# Side-chain changes in a minibinder against a Thauera cation transporter

The binder covers a surface of a cation transporter from Thauera where a helix runs beside an exposed strand edge. Nonpolar side chains lie between the two, bordered by arginines and glutamates. All structures and outcomes here are computed, and none comes from a measurement.

Target sequence: MPAFETLRDGLGRVRIAHHIPGRIRLRVDDPELIADVPGRAQLARVQGLLERMPGVVSLRVNLMARSCTLEYDHEVIPFAAWGDLIAGRRTAAAARFETLLRAVYDEFAGSRA

Starting binder, 63 residues: SDYEELFLEAFEEPDPKGAAEILRRYVKAVEGRLAGRRRARATLDYDEDGNPVVTIRFYDEDD

The two are predicted to dock like this:
Amino acid sequence: MPAFETLRDGLGRVRIAHHIPGRIRLRVDDPELIADVPGRAQLARVQGLLERMPGVVSLRVNLMARSCTLEYDHEVIPFAAWGDLIAGRRTAAAARFETLLRAVYDEFAGSRA
Amino acid sequence: SDYEELFLEAFEEPDPKGAAEILRRYVKAVEGRLAGRRRARATLDYDEDGNPVVTIRFYDEDD
Repeated sequence: MPAFETLRDGLGRVRIAHHIPGRIRLRVDDPELIADVPGRAQLARVQGLLERMPGVVSLRVNLMARSCTLEYDHEVIPFAAWGDLIAGRRTAAAARFETLLRAVYDEFAGSRA
Repeated sequence: SDYEELFLEAFEEPDPKGAAEILRRYVKAVEGRLAGRRRARATLDYDEDGNPVVTIRFYDEDD
């Protein structure tokens, strides 16, 4: 299991294609990220974290378009948190999002057989 | 058992019809499992260009 910081930093390679409160579309523009097994495995682990994250209502994944649209409860995950976390900005919103992600990561790592 | 490997396998498949076949197995595997703390339901659809799209929706209900 890679370190939390490695997975968090991997989010910086994702671009916000469209975002309104409660719905965000994410894309991976860099084909090299998905060209090899380590990059694809990293994306799968990120998806696993998002699937477990409190406040995520749905995921819509289009692999050929390299995009994912999420519906989320913006009272749980603040609207600004997505852009702040992805950009590496150190804001209260990003810190809240990171706290939620770290809690999921700890559960995910602890659930390995 | 490794439905996440099915997701990765679909990533590698360049043909949309081939990817859809792999993703059908992925959807079935996801529906039989809890995703984290919630139940999950998954469906396979297609976009305007005929590319497969997977939707996973989460529910909080417990018995």

In the starting model, the binder's second strand pairs with the backbone of target Val57, Leu59 and Val61, while its first helix lies against target Arg40, Leu43, Ala44, Gln47 and Leu63. Each variant is built from the current lead, initially this design, and compared with it.

## 1. Glu4→Arg, Glu13→Arg and Val53→Ile

Binder Glu4, in the first helix, grazes target Arg52 and Phe108, and loop residue Glu13 grazes target Met64. Val53, in the binder's second strand, rests on target Arg60 and Asn62. Together the changes are predicted to be neutral, and the starting design stays.

Arg4 now lies against target Phe108, while Arg13 and Ile53 repeat their predecessors' contacts. Binder Tyr3 gains a hydrogen bond to target Glu51 and binder Leu8 leaves target Ala41, so small gains and losses may cancel.

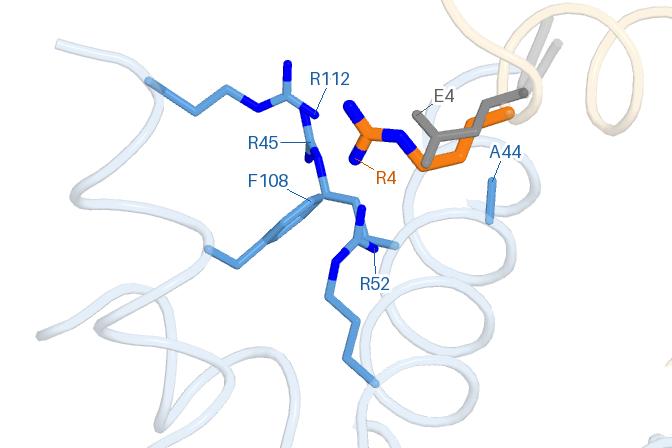
Glu4→Arg near target Arg52 and Phe108, with the old side chain gray, the new one orange and target residues blue. In every panel, a dashed line is a polar contact in that particular model; some don't hold up in repeat predictions, and the text doesn't count them.

## 2. Val54→Met

Val54, in the binder's second strand, forms a backbone hydrogen bond with target Val61. The variant ranks about level with the current lead and is not kept.

Methionine preserves the bond and adds side-chain contact with the same valine, while binder Arg33 gains a salt bridge to target Glu51. These additions bring no evident benefit, suggesting that position 54 works mainly through its backbone.

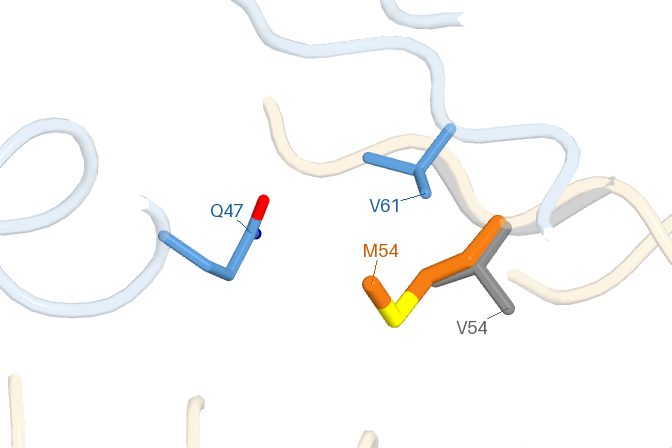
Val54→Met beside target Gln47 and Val61.

## 3. Phe7→Val and Val54→Ile

From the binder's first helix, Phe7 reaches target Gln47, Val61 and Leu63, and binder Val54 pairs with the backbone of target Val61. This variant is expected to be a weaker binder and is dropped.

Ile54 maintains the strand pairing, but Val7 contacts only target Ala44, which binder Leu8 releases. Valine is probably too short to span the target's helix and strand, although neither change is tested alone.

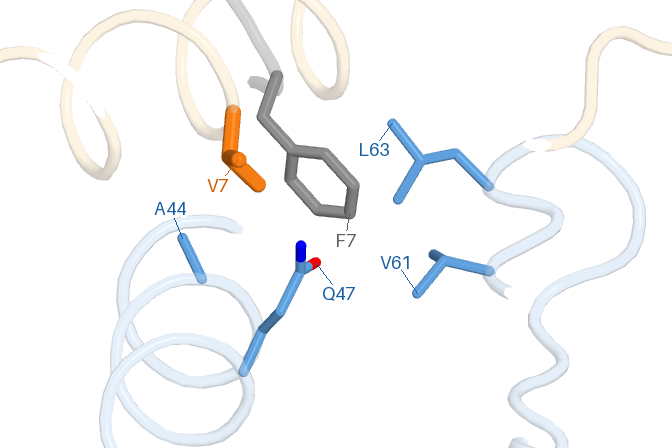
Phe7→Val among target Ala44, Gln47, Val61 and Leu63.

## 4. Arg37→Glu

Arg37 sits in a binder loop with no lasting target contact. Reversing its charge is computed to be neutral, leaving the current lead in place.

Glu37 forms a salt bridge with target Arg52, while binder Leu8 loses target Ala44. An ion pair on a loop may gain little over leaving both charges in water.

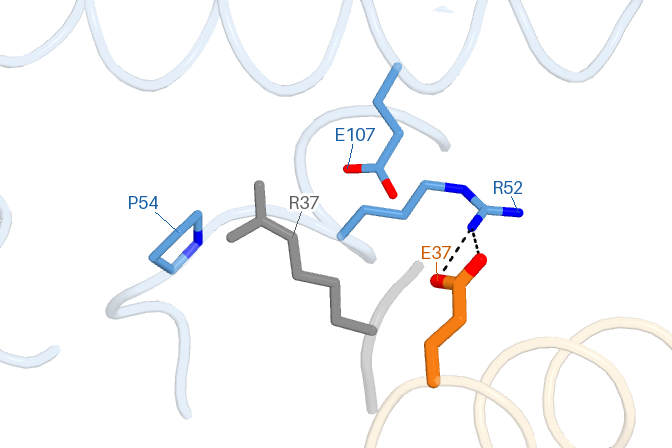
Arg37→Glu with target Arg52, Pro54 and Glu107.

## 5. Phe7→Leu

The ring of binder Phe7 lies against target Gln47, Val61 and Leu63. With leucine in its place, the design ranks about the same, and phenylalanine is retained.

Leu7 holds target Gln47 and Leu63 and contacts target Ala44 instead of Val61. Set beside the valine variant, this suggests that reach matters more here than aromatic character.

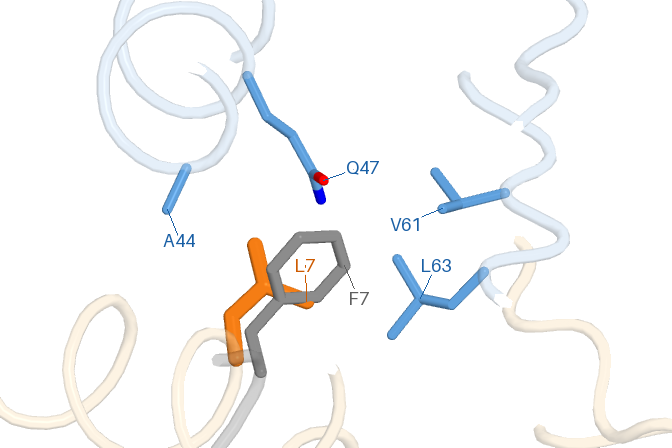
Phe7→Leu among target Ala44, Gln47, Val61 and Leu63.

## 6. Glu4→Leu

Glu4, near the start of the binder's first helix, makes only glancing contact with target Arg52 and Phe108. The change is predicted to be beneficial, and the variant becomes the current lead.

Leu4 settles against target Gly48 and Phe108. Glycine leaves room on a helix surface, and leucine plausibly fills it while meeting the aromatic ring. Binder Tyr3 also gains a hydrogen bond to target Glu51, but it does so in neutral variant 1 too, making the nonpolar contact the likelier cause.

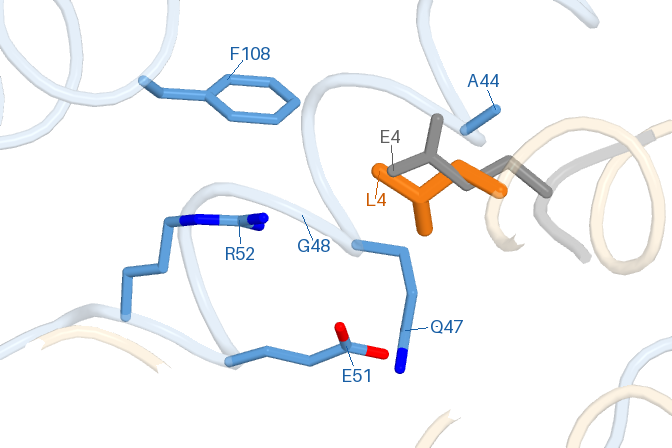
Glu4→Leu near target Gly48, Glu51, Arg52 and Phe108.

## 7. Tyr3→Ser, Leu4→Glu and Gly32→Arg

Binder Tyr3 hydrogen-bonds to target Glu51 and Arg52, and neighboring Leu4 covers target Gly48 and Phe108. Gly32, in the binder's second helix, has no stable target partner. The combination is computed to be neutral and is not adopted.

Neither Ser3 nor Arg32 engages the target, and binder Tyr26 and Arg38 lose hydrogen bonds. Glu4, however, now forms salt bridges with target Arg45 and Arg52 and rests on Phe108. These bridges, absent from the starting design, may offset the loss of leucine.

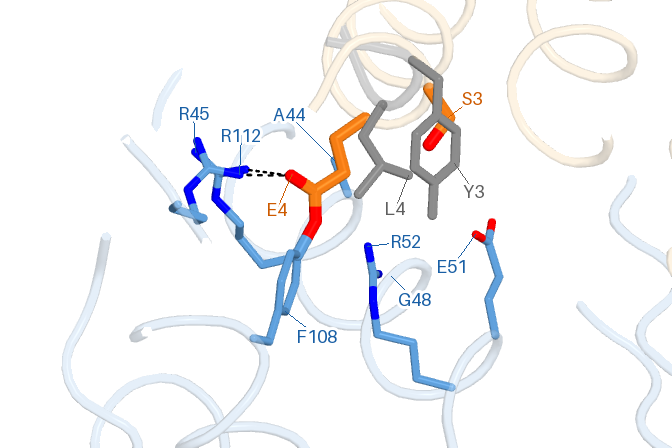
Leu4→Glu and Tyr3→Ser near target Arg45, Glu51, Arg52 and Phe108.

## 8. Phe11→Leu, Pro14→Glu and Leu23→Val

Phe11, in the binder's first helix, contacts target Ile34, Arg40, Leu43 and Leu63. Pro14, in the following loop, brushes target Met64, and Leu23, in the second helix, meets target Leu63. The variant ranks far lower and is discarded.

No reliable placement on the target emerges, so new contacts cannot be assigned. Losing a rigid proline or putting a β-branched valine in a helix could disturb the binder's shape, but the three changes cannot be separated here.

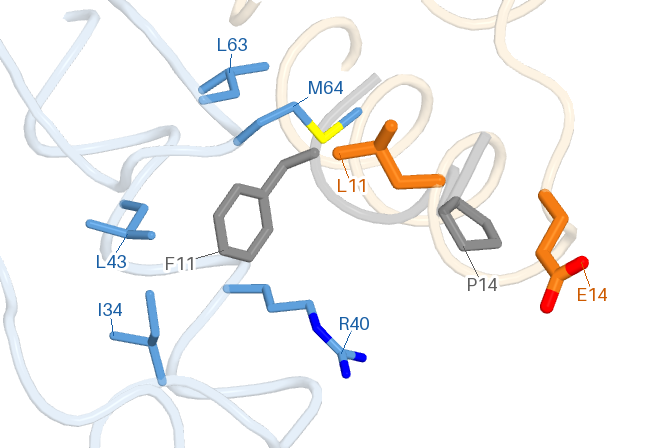
Phe11→Leu and Pro14→Glu, overlaid on the earlier design's pose, with target Ile34, Arg40, Leu43, Leu63 and Met64.

## 9. Leu8→Glu

Leu8, midway along the binder's first helix, leans on target Arg40. Glutamate here is predicted to be neutral, so the current lead is unchanged.

Glu8 contacts target Arg40 and Ala41 without forming a salt bridge, and binder Arg38 loses its hydrogen bond to the backbone of target Glu51. Glutamate's methylene groups may supply what contact this position needs.

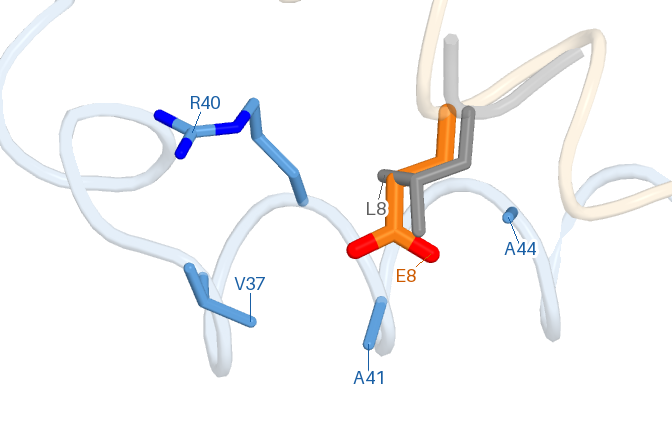
Leu8→Glu beside target Val37, Arg40, Ala41 and Ala44.

## 10. Leu8→Trp and Arg57→Val

Binder Leu8 touches target Arg40. Arg57, in the binder's second strand, lies on target Ser58 and forms a salt bridge with target Glu71. The pair of changes is computed to be strongly unfavorable and is not kept.

Trp8 reaches target Ile34, Leu43 and Ala44, while binder Leu4, Phe7 and Phe11 lose target Phe108, Ala44 and Leu43, respectively. The bulky indole may crowd the helix out of position. The new valine also gives up the salt bridge, so either change could contribute.

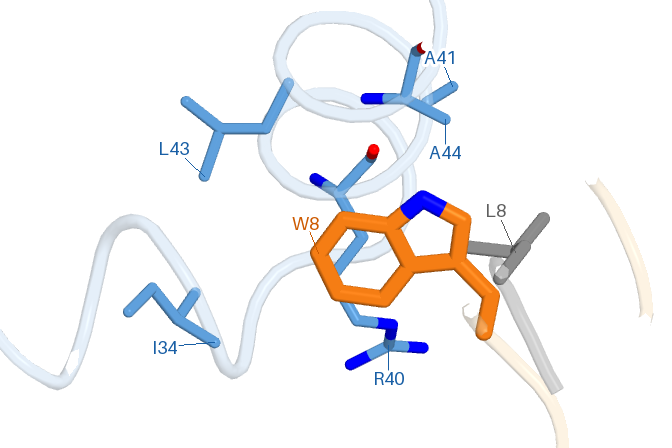
Leu8→Trp among target Ile34, Arg40, Leu43 and Ala44.

## 11. Thr55→Gly and Phe58→Ser

Both positions belong to the binder's second strand. Thr55 skims target Leu59 and Arg60, whereas Phe58 lies against target Glu51, Val56 and Leu59 and pairs with the backbone of target Val57. The result is expected to be a much weaker binder and is set aside.

Ser58 keeps the pairing and hydrogen-bonds to the backbone of target Glu51, but the ring's contacts vanish, and binder Leu4 loses target Gly48. Gly55 remains marginal at the interface. Lost nonpolar burial and a more flexible strand are both plausible causes.

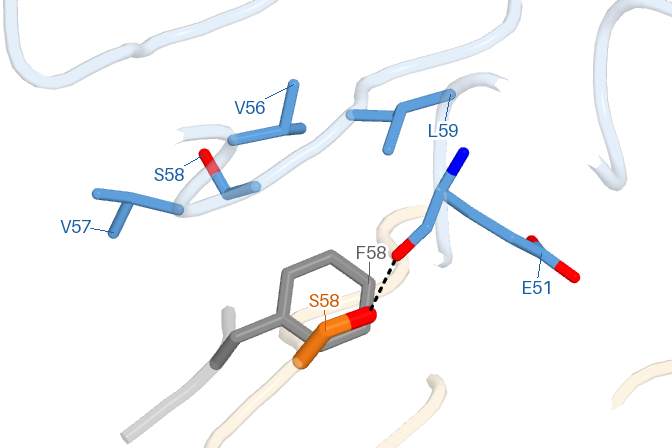
Phe58→Ser with target Glu51, Val56, Val57 and Leu59.

## 12. Leu8→Glu and Phe11→Leu

In the binder's first helix, Leu8 contacts target Arg40, and Phe11 contacts target Ile34, Arg40, Leu43 and Leu63. This variant ranks higher and replaces the current lead.

Glu8 meets target Arg40 and Ala41, and Leu11 keeps phenylalanine's partners except target Ile34. Because Leu8→Glu alone is neutral, the gain points to Leu11, at least alongside Glu8. Leucine may fit the site more comfortably, though the contacts do not show why. The drop in variant 8 now seems more likely to involve its other changes.

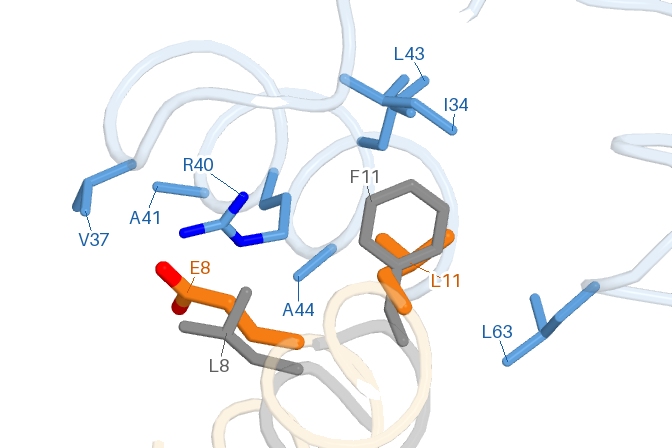
Phe11→Leu and Leu8→Glu near target Ile34, Arg40, Ala41, Leu43 and Leu63.

## 13. Ala35→His, Arg37→Gly and Glu61→Ala

All three positions lie in binder loops. Ala35 just reaches target Arg52, while Arg37 and Glu61 have no consistent target contact. The set is computed to be favorable, and all three changes pass into the current lead.

His35 rests against target Glu51 and hydrogen-bonds to it, as binder Ile56 loses contact with that glutamate. Gly37 and Ala61 remain unengaged. A hydrogen-bond donor suits the acidic partner and may explain the gain, although altered loop flexibility or charge could also matter.

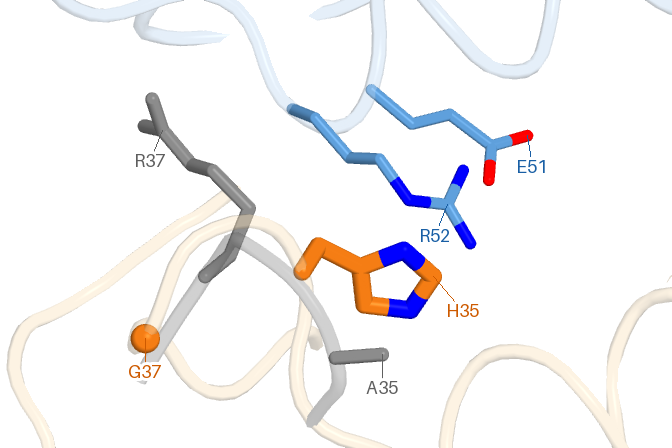
Ala35→His and Arg37→Gly near target Glu51 and Arg52, with the old binder overlaid on the new pose.

## 14. Glu13→Leu, Ala19→Met and Ile56→Thr

Binder Glu13, in a loop, and Ala19, in the second helix, both graze target Met64. Binder Ile56 pairs with the backbone of target Leu59. The changes are predicted to be neutral overall and are not carried forward.

Met19 reaches target Leu63 and Met64, Leu13 makes no lasting contact, and Thr56 preserves the pairing. Threonine is β-branched like isoleucine, which probably helps it sustain the strand.

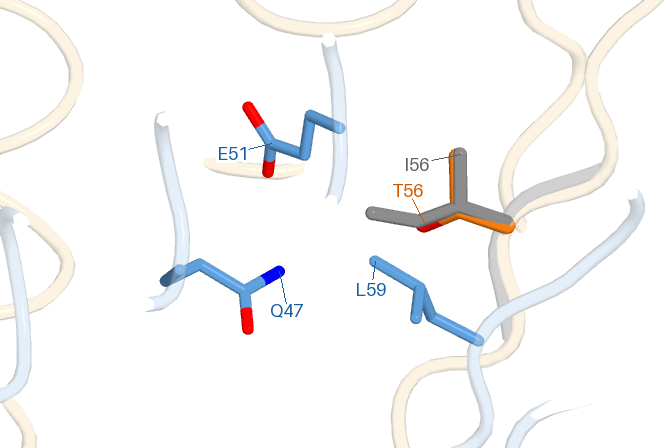
Ile56→Thr beside target Gln47, Glu51 and Leu59.

## 15. Asp2→Thr, Ala10→Phe and Glu12→Lys

Along the binder's first helix, Asp2 lightly touches target Arg112, Ala10 brushes target Leu63, and Glu12 lies on target Arg40. The combination is predicted to be strongly deleterious and is dropped.

Thr2 is disengaged, and Lys12 stays against target Arg40. Phe10 contacts target Leu63, but binder Leu4, Leu11 and Leu23 lose target Gly48, Leu43 and Leu63, respectively. The new ring may act as a wedge, and removing acidic groups while adding lysine probably suits this arginine-rich surface poorly.

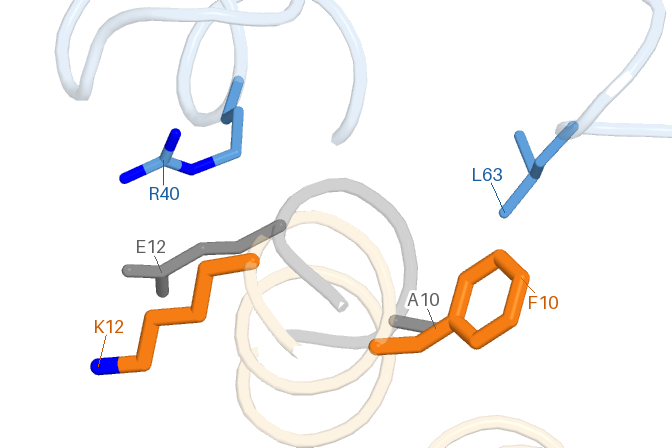
Glu12→Lys and Ala10→Phe with target Arg40 and Leu63.

## 16. Pro14→Gly

Pro14 follows the binder's first helix and only skims target Met64. With glycine there, the design ranks far lower, so proline stays.

Gly14 has no stable contact, and at the helix's other end binder Tyr3 loses its hydrogen bonds to target Glu51 and Arg52. This distant effect suggests that proline stiffens the loop and positions the helix, consistent with variant 8, which also removes it.

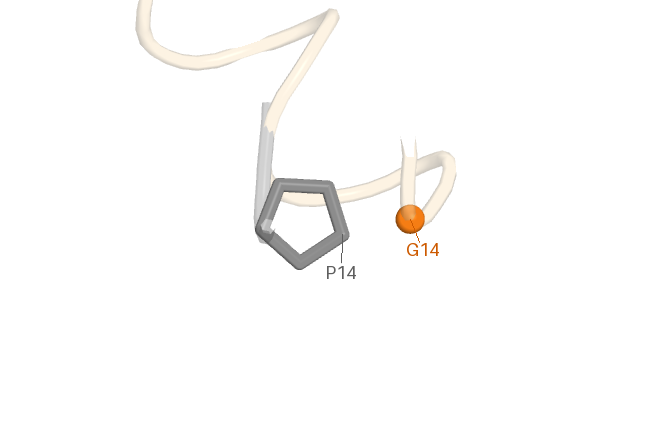
Pro14→Gly, with the old binder overlaid on the new pose and no target residue near enough to draw.

## 17. His35→Gly

Binder loop residue His35 lies against target Glu51 and hydrogen-bonds to it. Its replacement is computed to be unfavorable, and histidine is kept.

Gly35 does not engage the target, and renewed contact between binder Ile56 and target Glu51 apparently fails to compensate. This supports a role for histidine in variant 13, though glycine may also loosen the loop.

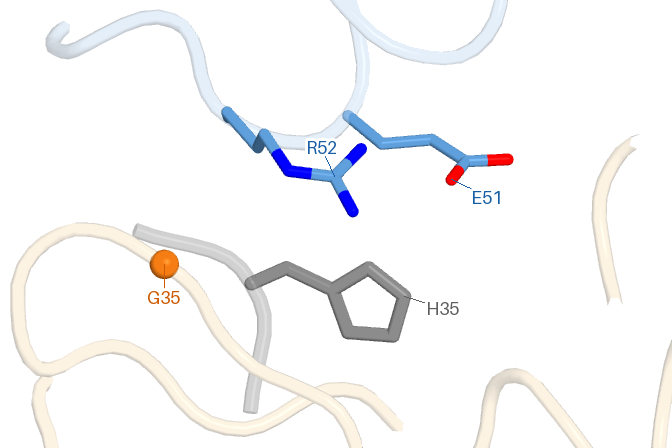
His35→Gly near target Glu51 and Arg52.

## 18. Glu8→Arg, Pro16→Arg and Arg57→Met

Binder Glu8 contacts target Arg40 and Ala41, and Pro16, in the binder's second helix, grazes target Met64. Binder Arg57 forms a salt bridge with target Glu71. The variant ranks about the same, and the current lead stands.

Arg8 and Arg16 reproduce the earlier contacts. Met57 gives up the bridge, while binder Glu12 gains one with target Arg40. The bridge from position 57 thus appears replaceable, which makes tryptophan the likelier problem in variant 10.

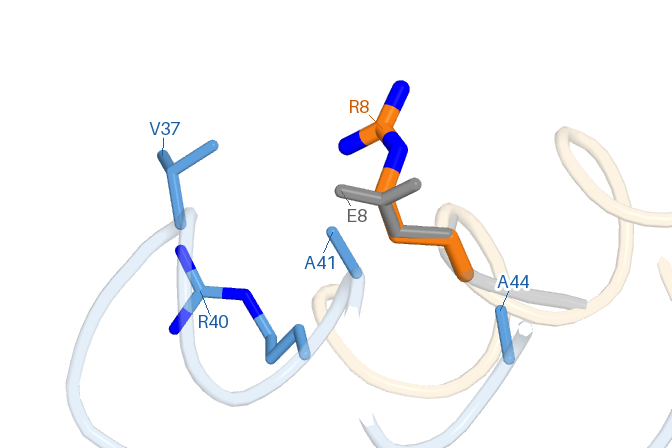
Glu8→Arg beside target Val37, Arg40, Ala41 and Ala44.

## The resulting design and the target's preferences

Variant 13 is the best design overall and is expected to be a much stronger binder than the start, with a confidently predicted interface. It carries Glu4→Leu, Leu8→Glu, Phe11→Leu, Ala35→His, Arg37→Gly and Glu61→Ala.

Final binder: SDYLELFEEALEEPDPKGAAEILRRYVKAVEGRLHGGRRARATLDYDEDGNPVVTIRFYDADD

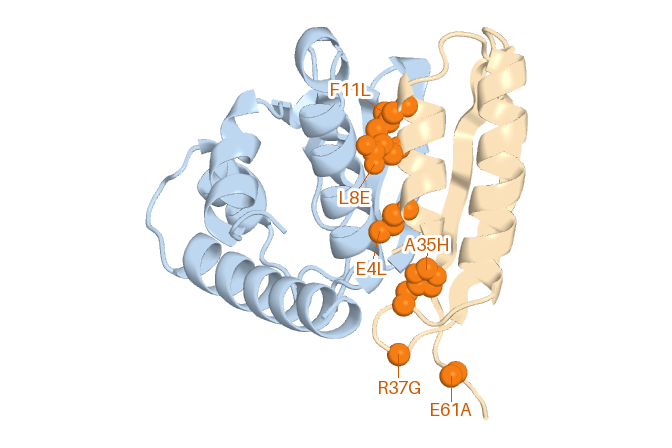
The final complex, with the target pale blue, the binder pale orange and side chains that differ from the start as orange spheres.

The predictions favor a binder that pairs with the target's strand edge through positions 54, 56 and 58. The first two tolerate other side chains, while the favored designs keep phenylalanine at 58, against target Val56 and Leu59. On the first helix, the models prefer leucine at 4 over target Gly48 and Phe108, phenylalanine or leucine at 7 reaching target Leu63, and leucine at 11 against target Leu43. Binder position 8 accepts leucine or a long side chain of either charge. Around target Glu51, the best design offers hydrogen-bond donors from binder Tyr3, Tyr26 and His35, with the clearest support for histidine.

The predictions disfavor glycine in place of binder Pro14 or His35. Combined changes also argue, less directly, against valine at 7, bulky aromatics at 8 or 10, lysine at 12, and stripping the side chains at 55 and 58. Added salt bridges bring no clear predicted benefit, so the models chiefly favor well-sized nonpolar side chains on a backbone that holds them in place.